# Designing a minibinder against ketol-acid reductoisomerase

The target was the N-terminal Rossmann domain of ketol-acid reductoisomerase (NADP(+)), or KARI, from *Corynebacterium glutamicum*.

Target sequence: IELLYDADADLSLIQGRKVAIVGYGSQGHAHSQNLRDSGVEVVIGLREGSKSAEKAKEAGFEVKTTAEAAAWADVIMLLAPDTSQAEIFTNDIEPNLNAGDALLFGHGLNIHFDLIKPADDIIVGMVAPKGPGHLVRRQFVDGKGVPCLIAVDQDPTGTAQALTLSYAAAIGGARAGVIPT

Starting binder sequence: MSELFRFFERMSEFAEDYDFEDEEDFEEFDALFEEVVDEFKKNPDDEEAAKKAEEKFEEFLRKHGIPQ

This is the structural model for those sequences.
Amino acid sequence: IELLYDADADLSLIQGRKVAIVGYGSQGHAHSQNLRDSGVEVVIGLREGSKSAEKAKEAGFEVKTTAEAAAWADVIMLLAPDTSQAEIFTNDIEPNLNAGDALLFGHGLNIHFDLIKPADDIIVGMVAPKGPGHLVRRQFVDGKGVPCLIAVDQDPTGTAQALTLSYAAAIGGARAGVIPT
Amino acid sequence: MSELFRFFERMSEFAEDYDFEDEEDFEEFDALFEEVVDEFKKNPDDEEAAKKAEEKFEEFLRKHGIPQ
């Protein structure tokens, strides 16, 4: 099995993007805080009335509705509950995607079920840390990391693996090992 | 997928479902996690390390009275 590490990643790729994290739960708080600490511009996308909005604001993030965050961002990491992801995509994300944007997932379930089918000009991929969110955050703060899988489902630009690796490095995964699948 | 990576997935799912109220339990879980990461970095395909990691995780659960 081949592992990729920080030396294999170009952190400037994700640092040059506007990233929306949709969902501010266990994984969402870890992704967002680690990305911000890595110099990435991040907003949080949540539905109106979400109690998570207060926690995200207290952590210093700008909170937008999911649709507003998707319209703002070049990269969207969809970390809402799996049962809600298809609805959120269809109603809030899909109308706001532009050619060359990336839609990323924290695991591959919805991609494999064909429930979420972005247009051909959208990067689609996965960055899946293999640890609970509190360890993804805590390991990062300690200068360590949690291993990640990355995958590319759609790559209209020929750059998707480099981008997903850059994201994985920005959340600390390339400190511990990144497996491209 | 390596057996160590499958073990990370199991550990991750457990910790997402379980609320660590005791900081010492969390610290011990974190230390176990780091040990497994170290074994993964040495040889991600090491099946014996994966078996040992599972045994240590089960012992951790018993030691702290955490139901599974």

All structures and binding outcomes described here were computed, and none was measured.

## Where the binder's helices met the target

The first design carried V37L in helix 2 of the binder and was predicted to bind better. Val37 had only grazed the target's Gly145, Pro147 and Ala176, whereas Leu37 rested against its Gln139 and Pro147. Leucine's extra carbon probably bridged a gap that valine could not. Elsewhere, binder Asp30 gained contact with target His134, while binder Glu16, Phe29 and Glu34 gave up some interactions. This design became the parent, the sequence on which further substitutions were made and against which they were judged.

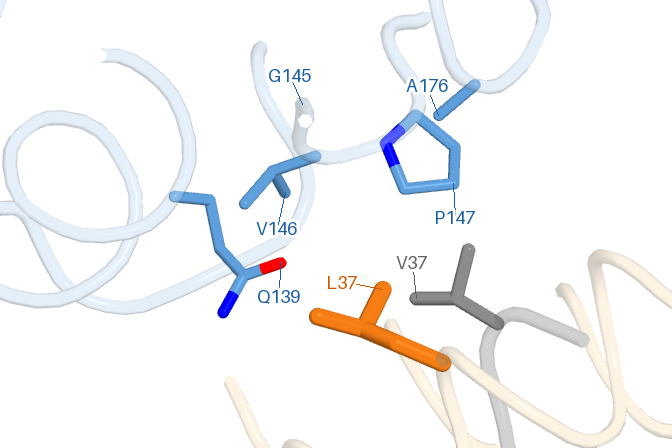
V37L, with the old side chain in gray, the new one in orange, and target residues including Gln139 and Pro147 in blue. In every panel, a dashed line is a polar contact in that particular model; the description keeps to bonds found in a majority of the models.

M1Q/D38H ranked worse than the parent. Met1 had brushed the target's Ile1 and Leu149, but the polar Gln1 found no lasting partner, and position 38 had none before or after. Binder Asp30 also stopped leaning on target His134. These small changes did not clearly explain the result, and neither substitution was kept.

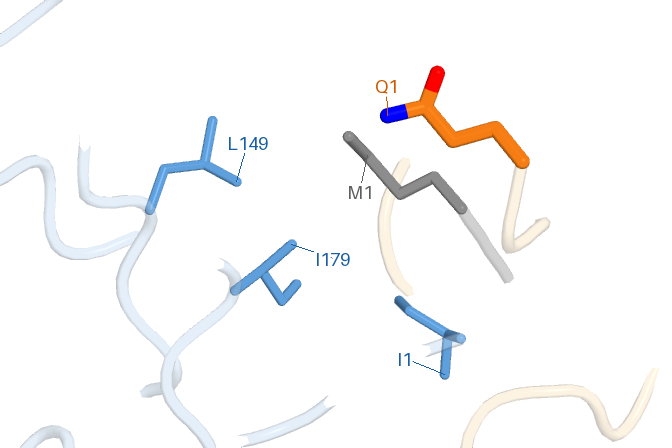
M1Q near target Ile1, Leu149 and Ile179.

With S12T/F26M, the modelled interaction got stronger. Ser12 in helix 1 had lain against target Lys130 and Gly131 and hydrogen-bonded to the Gly131 backbone. Thr12 kept all of this and bonded to the Lys130 backbone too. In helix 2, Met26 took over the contact of Phe26 with target His134. Threonine's branching may have held its hydroxyl in a useful orientation, although neither substitution was tested alone. Both passed into the new parent.

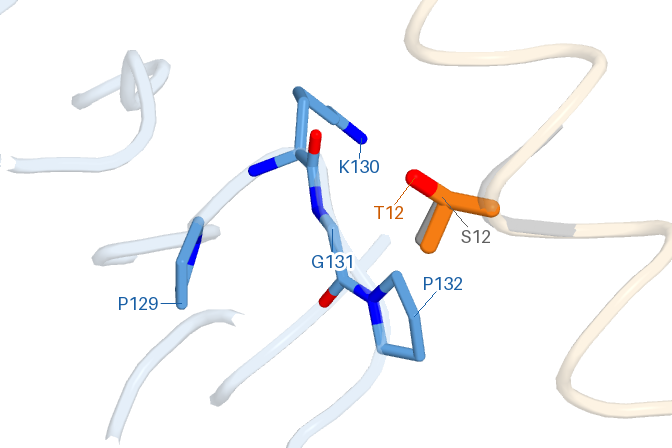
S12T beside the target segment from Pro129 to Pro132.

F40G, late in helix 2, was predicted to weaken binding greatly and was discarded. The Phe40 ring had covered target Leu3 and Pro147, and glycine held on to neither. In the adjoining binder loop, Pro44 lost target Leu3 and Asp45 lost its hydrogen bond to the backbone of target Ile1. The ring thus appeared to be a hydrophobic anchor that also positioned its neighbours, though glycine may have loosened the helix as well.

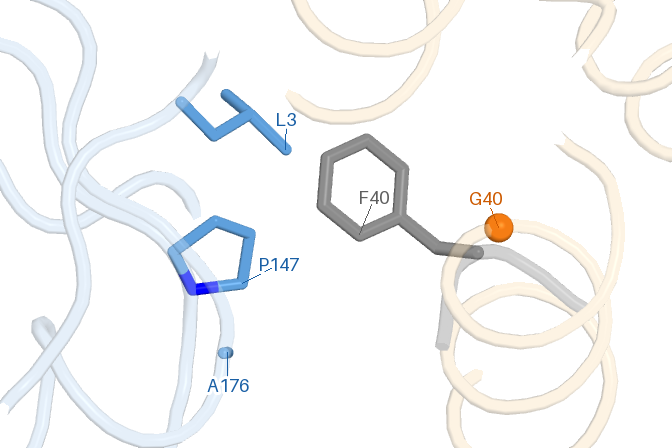
F40G with target Leu3, Pro147 and Ala176.

## Around the target's Lys130 loop

The design with F8Q/F33H ranked far worse, and the parent stood. Gln8 in helix 1 preserved the contact of Phe8 with target Pro147 and added a hydrogen bond to the backbone of target Lys130. In helix 2, Phe33 had spanned the target's Gly131, Pro132 and Leu135, but His33 reached only Leu135. Binder Phe5 and Met26 also lost contacts. A smaller, more polar ring probably suited this nonpolar patch poorly, but the pair did not separate the two effects.

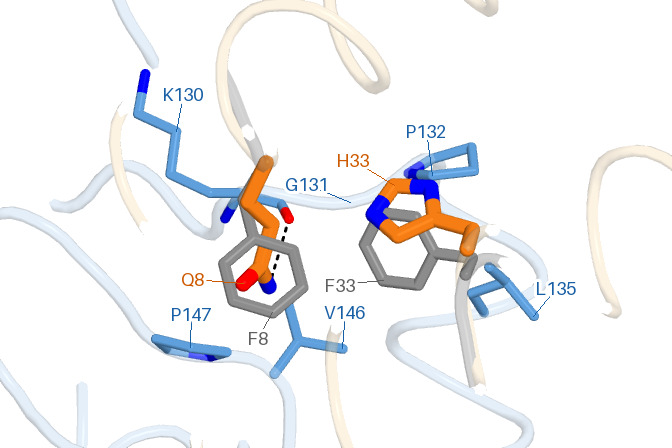
F33H and F8Q among target residues including Lys130, Pro132, Leu135 and Pro147.

F8Q/E16D was predicted to bind worse and was set aside. Gln8 behaved as before. Further along helix 1, Glu16 had hydrogen-bonded to target Gln27, while Asp16 made no persistent contact. Aspartate has the same charge on a side chain one carbon shorter, so lost reach was a plausible cause.

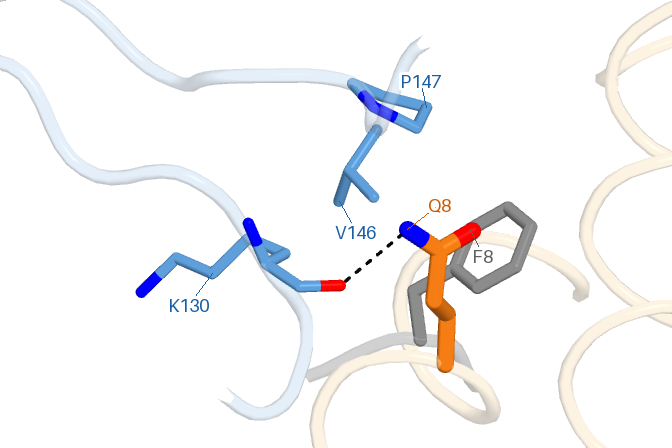
F8Q with target Lys130, Val146 and Pro147.

E27D left predicted binding about the same, and the parent kept Glu27. Neither acid at this helix 2 position engaged the target consistently, so shortening the side chain presumably had little to disturb.

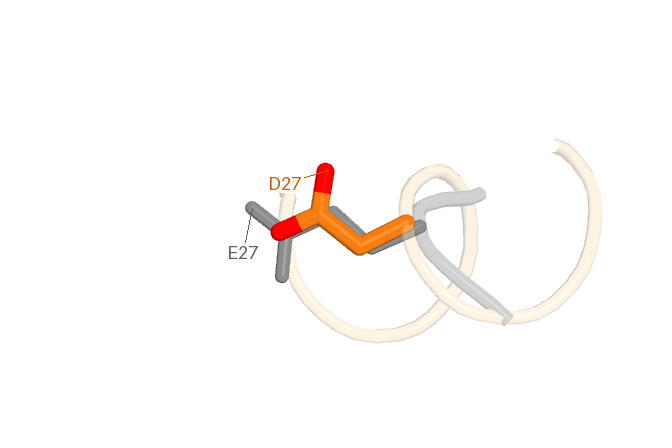
E27D, with no target residue near enough to be drawn.

The combination E16D/E24K/F33H weakened the modelled interaction and was not adopted. Asp16 again lacked the hydrogen bond to target Gln27, and position 24 stayed off the target with either charge. His33 bonded to the backbone of target Lys130 and retained Gly131 and Leu135, but let go of target Pro132, which binder Phe29 now touched. These new contacts apparently did not make up for the losses.

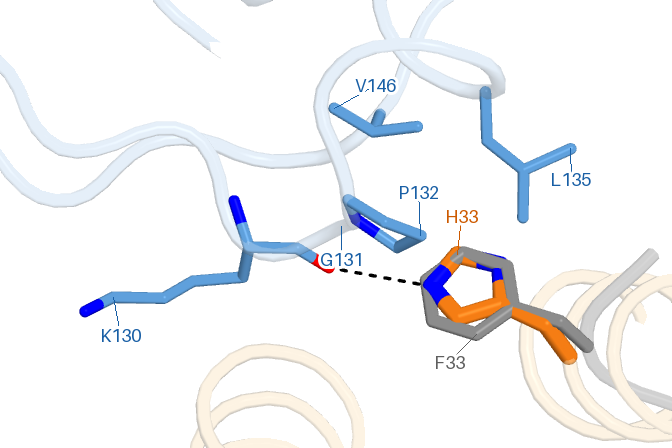
F33H facing target Lys130, Gly131, Pro132 and Leu135.

## Charged side chains and the edges of the interface

M1L/D30N ranked below the parent and was dropped. Leu1 sat more firmly on target Leu149 and Ile179 than Met1 had. In helix 2, Asn30 retained a hydrogen bond to target His134 and contact with Leu135, but lost Asp30's packing against His134 and its salt bridge to target Arg138. A neutral amide can replace a carboxylate's hydrogen bond without supplying its charge. That may have been the cost here, even though binder Glu27 now paired with the arginine.

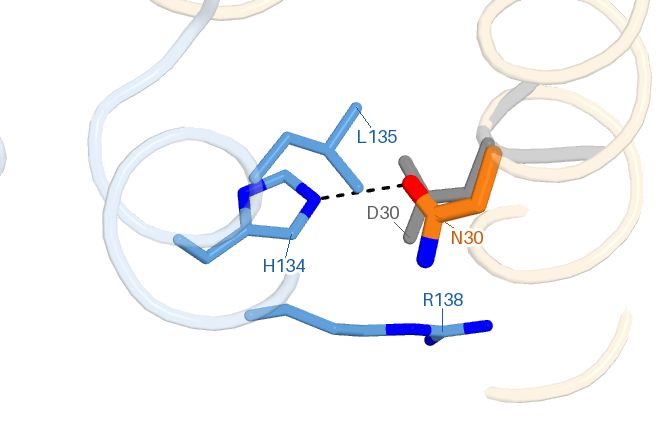
D30N with target His134, Leu135 and Arg138.

For E9K/D38I, the prediction was weaker binding, so the parent was unchanged. Glu9 in helix 1 had lain along target Lys130 and formed a salt bridge with it. Lys9 hardly met that residue, as might be expected of two positive charges. Ile38 lost only the faint contact of Asp38 with target Lys144, which made the charge reversal the likelier cause.

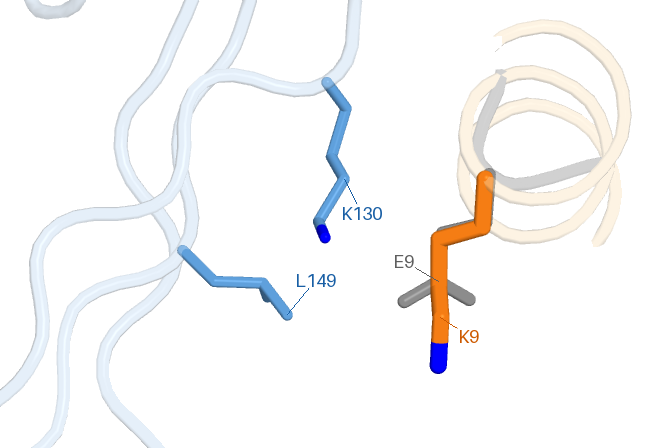
E9K near target Lys130 and Leu149.

M26Y/P44F was predicted to bind far worse and was rejected. Tyr26 still met target His134, and Phe44 still met target Ile1 and Leu3. Binder Ser2, Thr12 and Asp30 lost some packing, while Thr12 gained target Pro132. The contacts did not account for so large a drop. The bulkier rings may have shifted the binder, or the loop may have needed proline's rigidity.

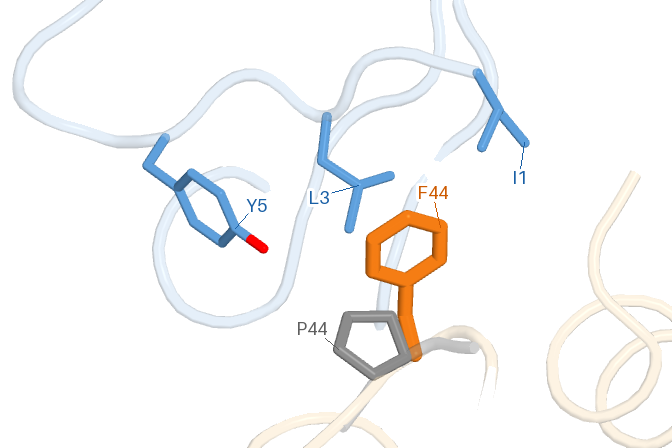
P44F beside target Ile1, Leu3 and Tyr5.

The single substitution F29Q in helix 2 ranked worse, and Phe29 stayed. Its ring had only skimmed target Pro132, and Gln29 had no regular partner on the target. So faint a contact explained little, and the ring may also have supported the binder's own fold.

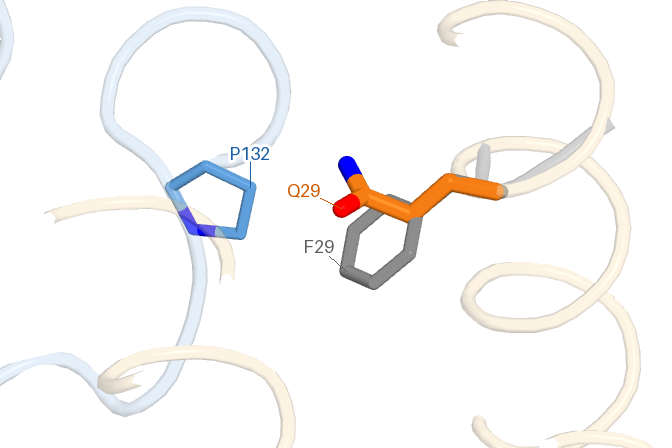
F29Q with target Pro132.

The modelled interaction got weaker with S2A/E34D, which was not retained. Ala2 touched target Ile1 as Ser2 had. In helix 2, Asp34 kept the hydrogen bond of Glu34 to target Gln139 but lost the salt bridge to target Arg138, and binder Asp30 no longer packed against target His134. The shorter acid may have fitted this polar cluster less well, though a contribution from Ala2 could not be excluded.

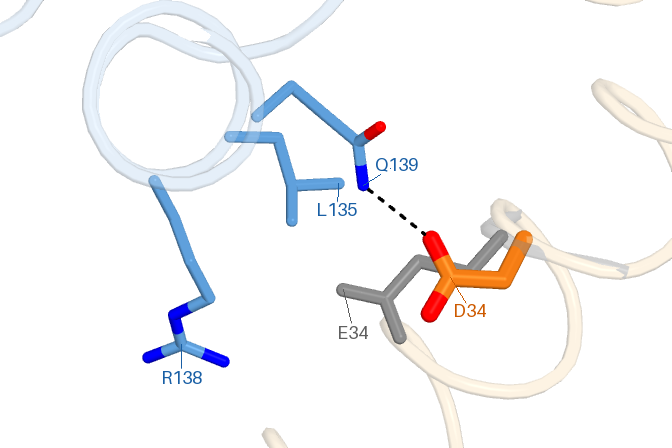
E34D opposite target Leu135, Arg138 and Gln139.

S2M/E16N was predicted to weaken binding and went no further. Met2 extended beyond target Ile1 to Leu3 and Ile179, but binder Asp45 lost its hold on target Ile1. Asn16, short like aspartate, failed to keep the hydrogen bond to target Gln27. The added hydrophobic contact seemed insufficient to offset these losses.

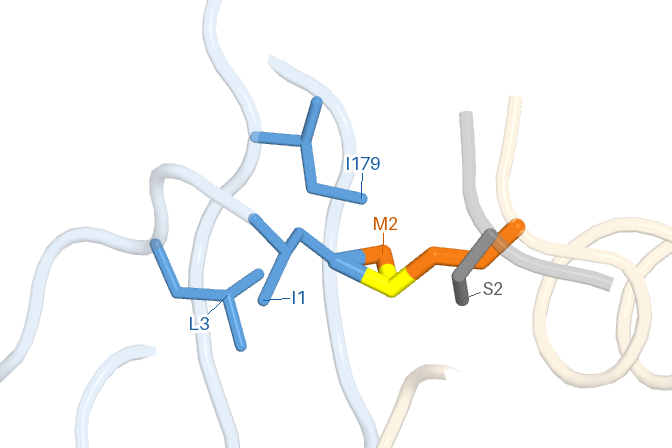
S2M with target Ile1, Leu3 and Ile179.

## The surface from target Pro132 to Leu149 and Ile1

E16D/E27D/F33H made the modelled interaction much weaker, leaving the parent in place. Asp16 lost the bond to target Gln27, Asp27 remained unengaged, and His33 bonded to the target's Lys130 backbone while releasing Gly131 and Pro132. Binder Glu34 switched its salt bridge from target Arg138 to Lys144. Since E27D alone had been neutral, positions 16 and 33 were the more probable sources of harm.

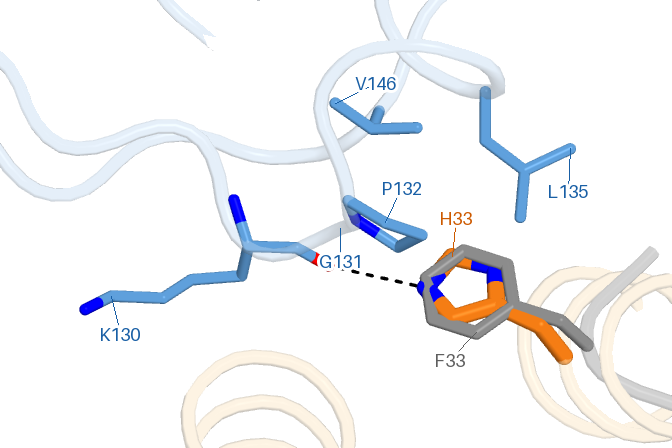
F33H with target residues including Gly131, Pro132 and Leu135.

F8Q/E9I/A15G, all in helix 1, ranked better and became the parent. Gln8 traded contact with target Pro147 for a hydrogen bond to the target's Lys130 backbone. Ile9 gave up the salt bridge but still lay against that lysine, whose long hydrocarbon stem can accept a nonpolar neighbour. Gly15 had less contact with target Pro132 than Ala15, while binder Glu16 now rested on that proline and bonded to target Ser26 and the Gly133 backbone. Removing the alanine methyl may have let Glu16 settle closer, but no design isolated this. F8Q had earlier appeared in poorer designs, a reminder that a combination's outcome need not apply to each member.

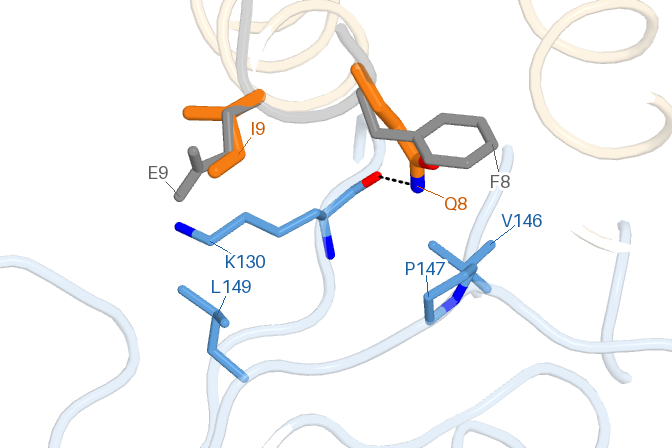
F8Q and E9I with target Lys130, Val146, Pro147 and Leu149.

F5M/E34I was predicted to strengthen binding, and both substitutions were carried forward. Met5 in helix 1 kept the contacts of Phe5 with target Lys130, Leu149 and Ile179 and added Pro147, perhaps because a flexible chain followed this surface better than a ring. Ile34 lost the polar bonds to target Arg138 and Gln139, so these were dispensable in this setting. Isoleucine also favors a helix more than the aspartate tried earlier, which might explain part of the difference. Binder Glu16, Phe29 and Leu37 gained packing, and neither substitution could be credited alone.

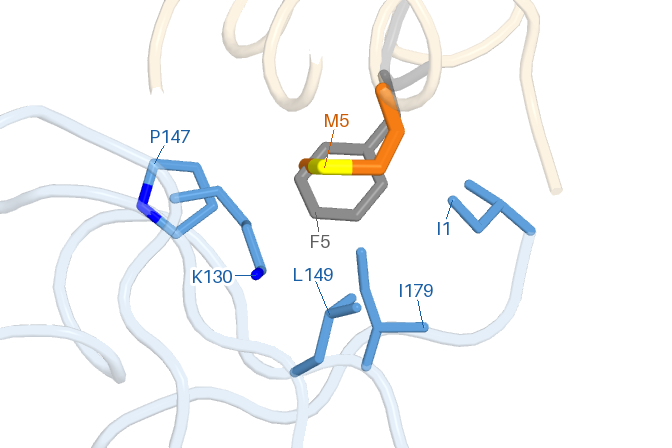
F5M among target residues including Lys130, Pro147, Leu149 and Ile179.

With D45E, the design ranked about level with the parent, which kept Asp45. Both acids in this binder loop touched target Ile1 and hydrogen-bonded to its backbone, suggesting that the site could accommodate either length.

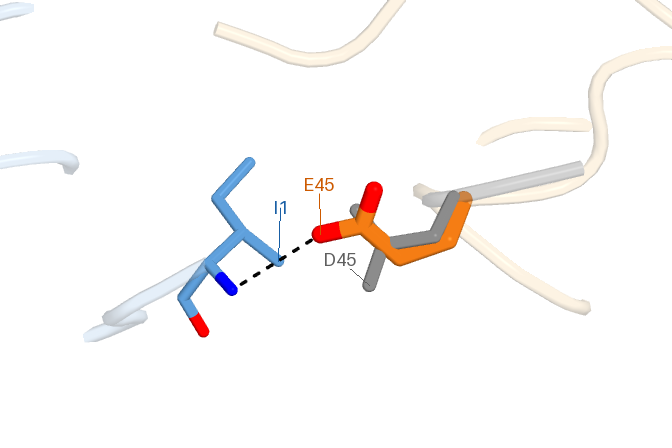
D45E beside target Ile1.

## The interface as a whole

The best design carried F5M/F8Q/E9I/S12T/A15G/F26M/E34I/V37L. It was predicted to bind far better than the starting binder, and its interface was modelled with confidence.

Final binder sequence: MSELMRFQIRMTEFGEDYDFEDEEDMEEFDALFIEVLDEFKKNPDDEEAAKKAEEKFEEFLRKHGIPQ

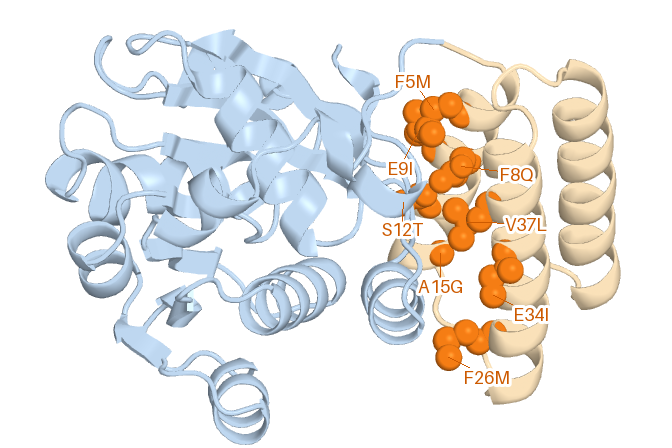
The final complex, with the target in pale blue, the binder in pale orange and side chains that differ from the start as orange spheres.

On binder helix 1, the predictions favored hydrogen bonds to the backbone of the target's Lys130 loop, supplied by Gln8 and Thr12, with nonpolar Met5 and Ile9 alongside the lysine. They also favored a long acid at binder position 16, able to reach target Ser26, Gln27 and Gly133.

On helix 2, they favored substantial hydrophobic side chains: Met26 on target His134, Phe29 and Phe33 around target Pro132, Leu37 against target Gln139 and Val146, and Phe40 over target Leu3 and Pro147. Binder Asp30 supplied a negative charge for target Arg138, and binder Pro44 and Asp45 held the target's N-terminal end. The evidence was cleanest at binder positions 29, 37 and 40, where single substitutions changed the ranking, while positions 27 and 45 accepted either acid.

The predictions argued most directly against replacing Phe40 with glycine or Phe29 with glutamine. From combined substitutions, and so less certainly, they also disfavored a binder with histidine at 33, a shorter side chain at 16, a neutral amide at 30, lysine at 9, or Tyr26 together with Phe44.